# Mutating a nanobody against a bacterial transcriptional regulator

The target is a bacterial transcriptional regulator, possibly just one domain of it. The site is mostly helical, with aromatic side chains and several lysines around a glycine.

Target: MESLGKFLRKERETRNISLEQVSKFTKIKQHHLIAIEEGRPELLPPAPYVKGYLNVYAKYLTLDPKNIVLRYEEYLKSLIPPESIELQHQALHKKKSPRPWYSLSFIFS

Starting nanobody: EVQLQASGGGLVQAGGSLRLSCAASGSDFDILQMAWYRQSPGKERELVAKSESGLTSYADSVKGRFTISNDAAKNTVDLQMNSLKPEDTAVYYCNAYSIPDDAIEVDIEEVWGQGTQVTVSS

This is the structural model for those sequences.
Amino acid sequence: MESLGKFLRKERETRNISLEQVSKFTKIKQHHLIAIEEGRPELLPPAPYVKGYLNVYAKYLTLDPKNIVLRYEEYLKSLIPPESIELQHQALHKKKSPRPWYSLSFIFS
Amino acid sequence: EVQLQASGGGLVQAGGSLRLSCAASGSDFDILQMAWYRQSPGKERELVAKSESGLTSYADSVKGRFTISNDAAKNTVDLQMNSLKPEDTAVYYCNAYSIPDDAIEVDIEEVWGQGTQVTVSS
Repeated sequence: MESLGKFLRKERETRNISLEQVSKFTKIKQHHLIAIEEGRPELLPPAPYVKGYLNVYAKYLTLDPKNIVLRYEEYLKSLIPPESIELQHQALHKKKSPRPWYSLSFIFS
Repeated sequence: EVQLQASGGGLVQAGGSLRLSCAASGSDFDILQMAWYRQSPGKERELVAKSESGLTSYADSVKGRFTISNDAAKNTVDLQMNSLKPEDTAVYYCNAYSIPDDAIEVDIEEVWGQGTQVTVSS
């Protein structure tokens, strides 16, 4: 999560785009954008919302949203103990599996 | 706009199996998560199983008996229900979170399918 956030910040700053500009265009609150860029997942909503945020944030920066979202999905997979996949009502732990559901979603994965 | 169609319900004896299917249809959308919920008579709707990026989660009451799987080529998510019990009797609903393909702002939508009845006789 930290490396993805640093990458996004660098790409935004290289384009001379402020967080305020991103927030205004994408409707993502600035504190969520800050949490993404600083790699602070505890300050973020559940994963479906974060994937949506990353999708539109990447599009705004003219990056490949599928790639950005995949990197987040790999992070999510790293949080799951190898054999402990369980339902945690509103919270997901993961085993490694790709992400495809939102950038590539039903188009494919 | 995404539409969800659930199917595969029916009447089955305890110990039996059923396979539910949920098909997502529509154009120009990405699905962020799919899940199955159920609602028993007199109870609130509860989460049964969730699929997100190939990662799966289950309610404790169904773990080991139910398996969620998705087929991205068919835009479906299935729920294989084994070792069914009378307490599994409920209306089962499929659920998804989606975002339009062309979204330039955060526009995440929650979508529900029709219920499909599952009845497990003792």

Numbering is sequential along each chain, not by an antibody scheme. All structures and mutation effects here were predicted by computer, not measured. Each mutant was built on and compared with the template, the best design up to that point.

## I99→V + E105→D

In the nanobody's CDR3, I99 rested on target G52, and E105 lay against target T26 and K27. Predicted affinity decreased, and the mutant had no reliable binding mode. Both side chains became shorter and may have lost reach, but their effects could not be separated.

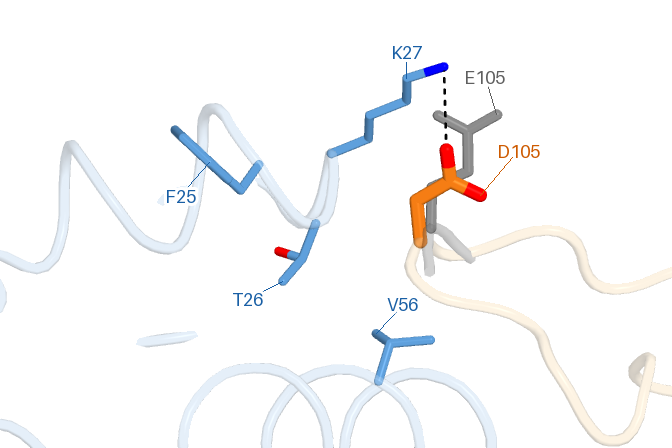
E105→D beside target F25, T26, K27 and V56, with the old side chain gray, the new one orange and the target blue. In every panel, a dashed line is a polar contact in that particular model; the description keeps to bonds found in a majority of the models.

## S53→I

S53 in CDR2 hydrogen-bonded to target K51 and E73. The calculation disfavored isoleucine and could not settle on a complex. Putting a bulky hydrocarbon between two charged residues probably cost those bonds.

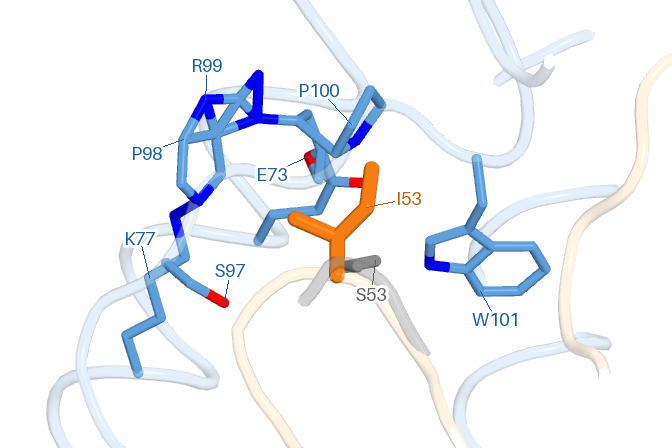
S53→I overlaid on the template pose, near target E73 and K77.

## S53→D

This mutation gave the same serine's position, between target K51 and E73, a negative charge. It scored below the template, with an uncertain placement. Aspartate could suit K51 but would likely repel E73; together, the two mutants suggested a need for something small, polar and neutral.

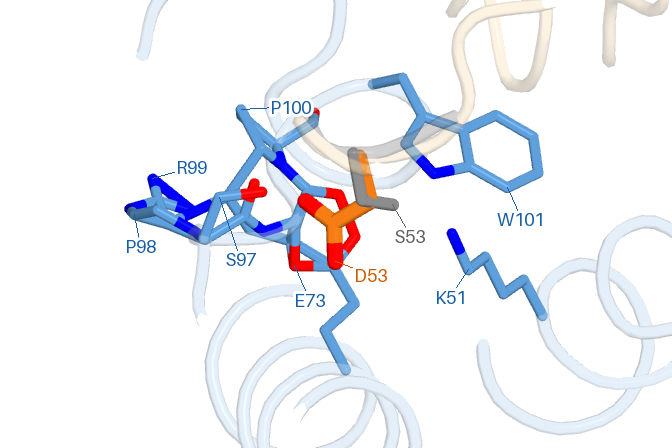
S53→D overlaid on the template pose, near target K51 and E73.

## I31→Q

I31 in CDR1 had no consistent contact with the target. Glutamine was disfavored, and no dependable pose emerged. The contacts did not explain this, though isoleucine may help shape the loop.

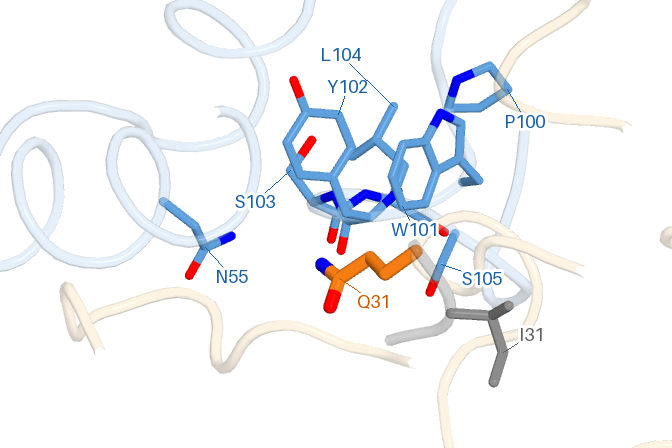
I31→Q overlaid on the template pose, near target N55, W101 and Y102.

## L32→G

L32, also in CDR1, only grazed target P48, K51 and G52. With glycine, predicted affinity fell and the docking became uncertain. Removing the side chain may have left a gap or loosened the loop.

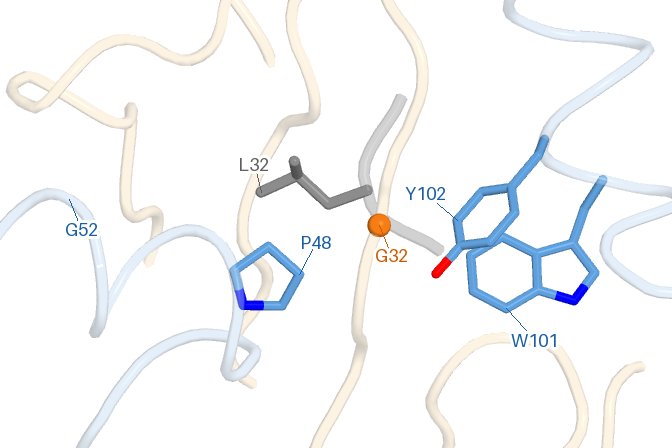
L32→G with target P48, G52, W101 and Y102.

## Y97→W + E105→T

In CDR3, Y97 leaned on target Y49, while E105 touched target T26 and K27. The pair scored below the template and gave no trustworthy complex. Either the larger ring or the loss of a long acidic side chain beside K27 could have been responsible.

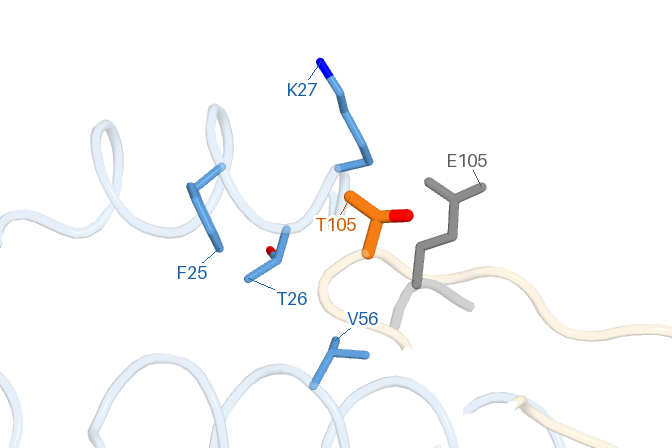
E105→T with target F25, T26, K27 and V56.

## V106→F + I108→V

V106 in CDR3 made a main-chain hydrogen bond with target T26 and touched target I28 and Y53; nearby I108 covered target Y49 and G52. The calculation favored this mutant, which became the template.

In the shifted pose, F106 kept the T26 bond and lay against Y49, G52 and Y53, while V108 touched only Y49. Nanobody E105 lost its contact with T26. A ring plausibly suited the two tyrosines, and valine may have made room for it, but this mutant could not apportion the credit.

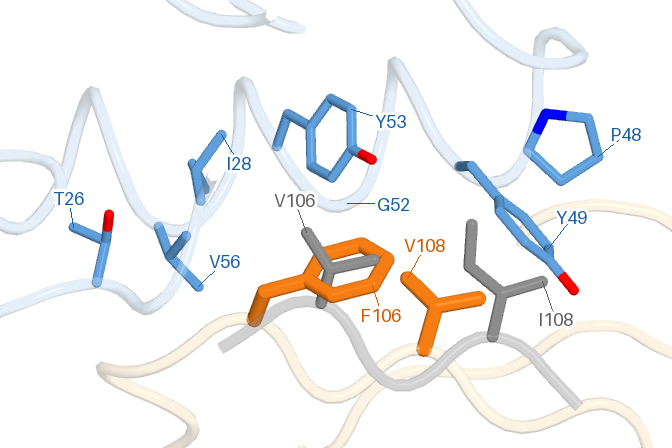
V106→F + I108→V with target T26, I28, Y49, G52 and Y53.

## Y97→L

Nanobody Y97 now contacted target P48 as well as Y49. Leucine scored about level with the template and was not kept. It reached both residues despite a change in pose, suggesting that nonpolar contact mattered more here than the ring or hydroxyl.

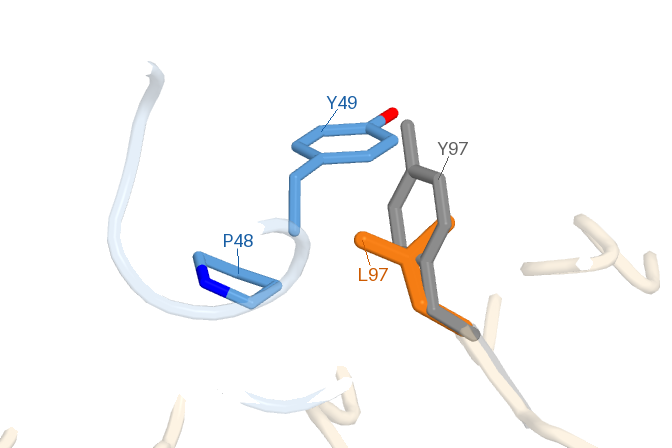
Y97→L with target P48 and Y49, the template overlaid on the new pose.

## I104→L

I104 in CDR3 sat against target F25. Predicted affinity dropped sharply, and the model could not place the mutant reliably. Since the two residues are isomers, shape was the likely issue: isoleucine's branch next to the backbone may fit F25 or brace the loop.

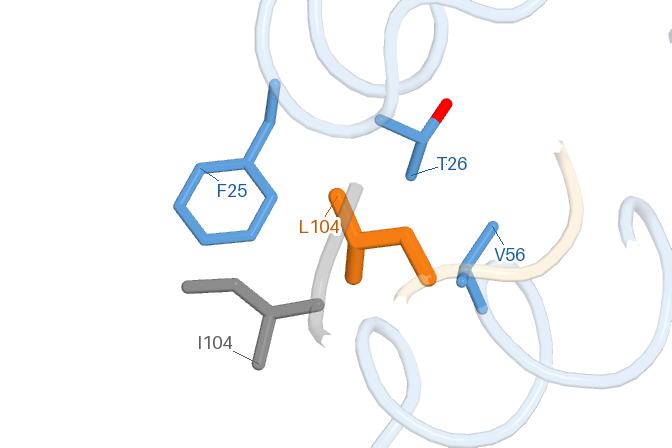
I104→L overlaid on the template pose, near target F25, T26 and V56.

## I99→F

In the current template, nanobody I99 touched target N55. Phenylalanine scored above it and was carried forward. The pose adjusted, and the ring spanned target G52, N55 and V56. Glycine leaves an open patch on a helix, which a broad side chain probably covered better.

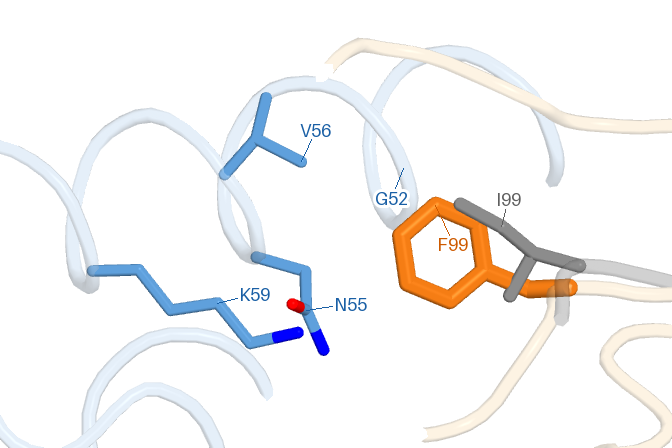
I99→F with target G52, N55, V56 and K59, the template overlaid on the new pose.

## G54→D + D101→E

G54 in CDR2 had no regular partner, and D101 in CDR3 formed a backbone hydrogen bond to target K59. Predicted affinity was essentially unchanged, so the template stayed.

D54 made a salt bridge with target K77, and E101 retained the K59 bond. As the nanobody shifted, its T56 gained a backbone hydrogen bond to target Q88 and its E52 lost contact with target P48. These changes may have offset each other, and exposed salt bridges often add little.

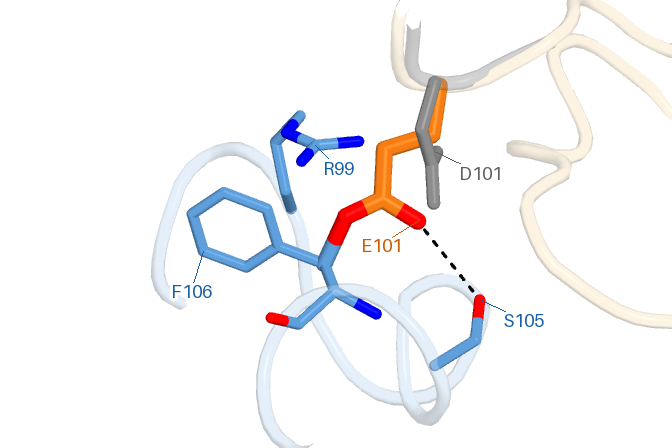
D101→E with target R99, S105 and F106, the template overlaid on the new pose.

## G54→I + D102→L

Here the uninvolved G54 was replaced along with CDR3's D102, which just brushed target K59. The calculation had no real preference, and neither mutation was kept.

I54 rested on target K77, while L102 remained marginal. In the altered pose, nanobody E52 no longer nestled against target P48 and K51, and nanobody S53 lost its bond to K51. The new contact may simply have balanced those losses.

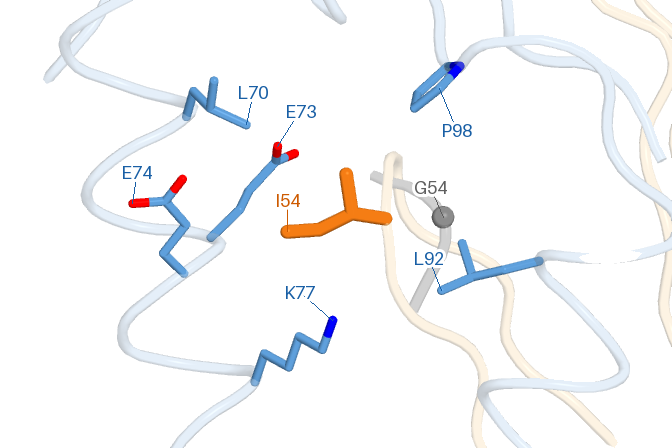
G54→I with target L70, E73, E74 and K77, the template overlaid on the new pose.

## F106→L

Nanobody F106 covered target Y49, G52 and Y53 and held the main-chain bond to T26. Leucine scored far below the template, leaving no credible pose. Hydrophobicity alone was apparently insufficient; with the smaller V108 alongside, this patch seemed to need the ring's broad, flat face.

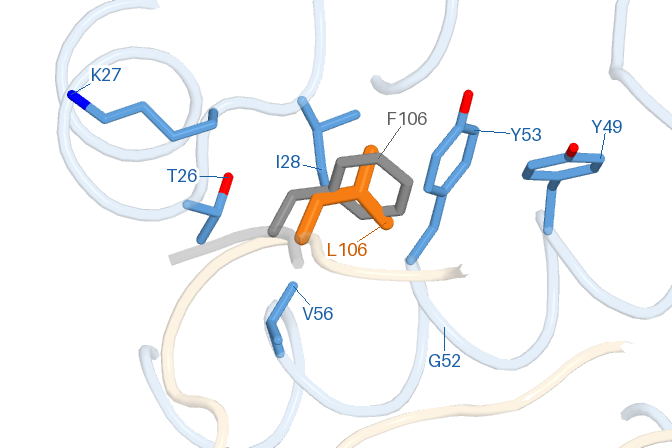
F106→L with target T26, Y49, G52 and Y53.

## L32→V

By now, nanobody L32 sat against target P48 and K51, with a backbone hydrogen bond to K51. Valine was strongly disfavored, and its complex was poorly defined. Like glycine earlier, it probably lacked leucine's reach.

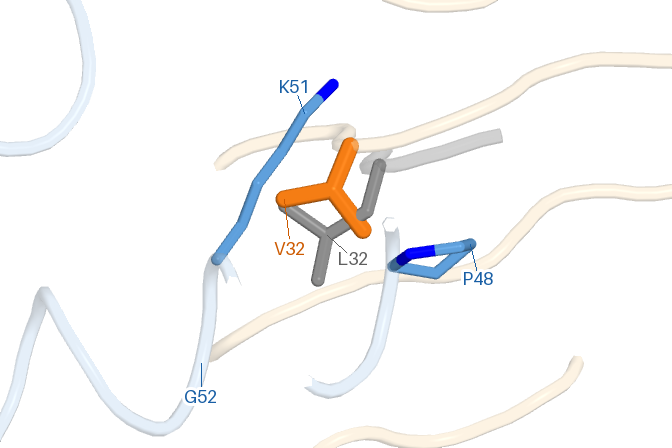
L32→V with target P48, K51 and G52.

## D101→T

Nanobody D101 engaged target K59 through a backbone hydrogen bond. Predicted affinity increased with threonine, and this mutant became the template. The pose moved but the same bond remained, so the contacts did not account for the gain. Aspartate, glutamate and threonine all supported the bond, implying that it needed no negative charge.

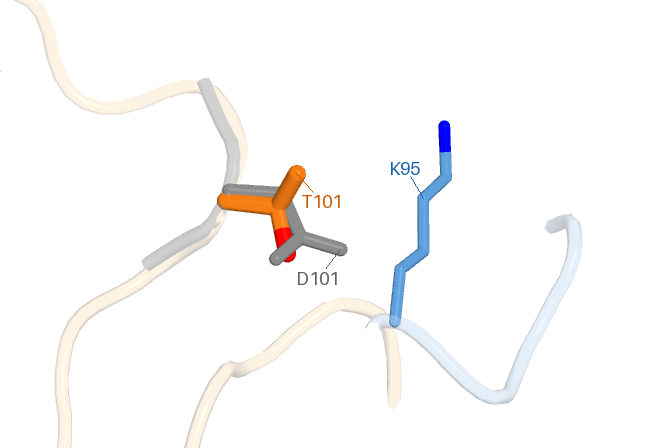
D101→T with target K95, the template overlaid on the new pose.

## L55→I

L55 in CDR2 lay across target L76, K77 and I80. Isoleucine scored about the same and was not adopted. After a shift in pose it touched the same residues, so this largely nonpolar patch appeared to accept either shape.

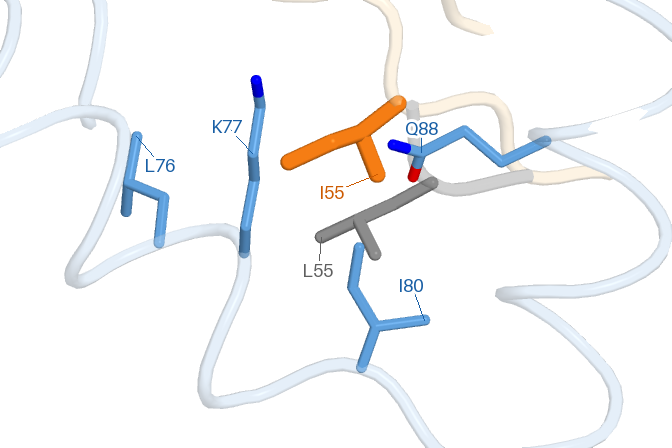
L55→I with target L76, K77, I80 and Q88.

## The final design

The best design carried I99→F + D101→T + V106→F + I108→V, all in CDR3. It scored far above the starting nanobody, although the modelled interface was only moderately confident.

Final nanobody: EVQLQASGGGLVQAGGSLRLSCAASGSDFDILQMAWYRQSPGKERELVAKSESGLTSYADSVKGRFTISNDAAKNTVDLQMNSLKPEDTAVYYCNAYSFPTDAIEFDVEEVWGQGTQVTVSS

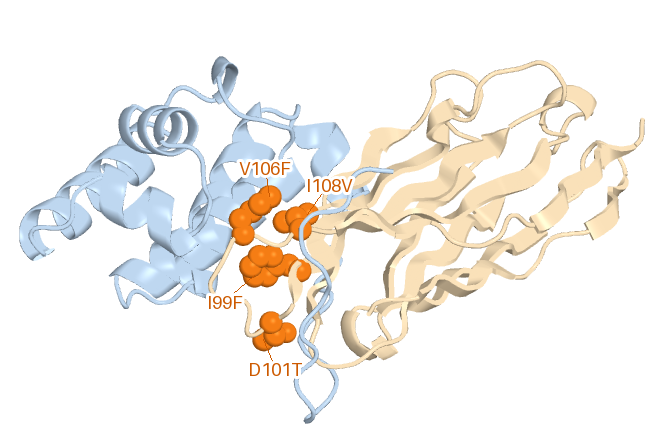
The final complex, with the target pale blue, the nanobody pale orange and the mutated side chains as orange spheres.

## What the target wants

The predictions favored aromatic cover around target G52, with nanobody F106 against Y49 and Y53, and F99 toward N55 and V56. Nonpolar shape mattered at L32, beside target P48 and K51, and at I104, beside target F25. It was more forgiving at nanobody position 55 (leucine or isoleucine) and position 97 (tyrosine or leucine).

On the polar side, the calculation preferred nanobody S53 between target K51 and E73, next to the salt bridge from nanobody E52 to K51. Backbone hydrogen bonds tied CDR3 to target T26 and K59, with threonine favored at nanobody position 101.

In the nanobody, the predictions argued against shortening L32, putting leucine at 104 or 106, adding hydrophobic bulk or negative charge at 53, and putting glutamine at 31. Both mutants that replaced E105 were disfavored, but each carried a second mutation, so its role remained unresolved.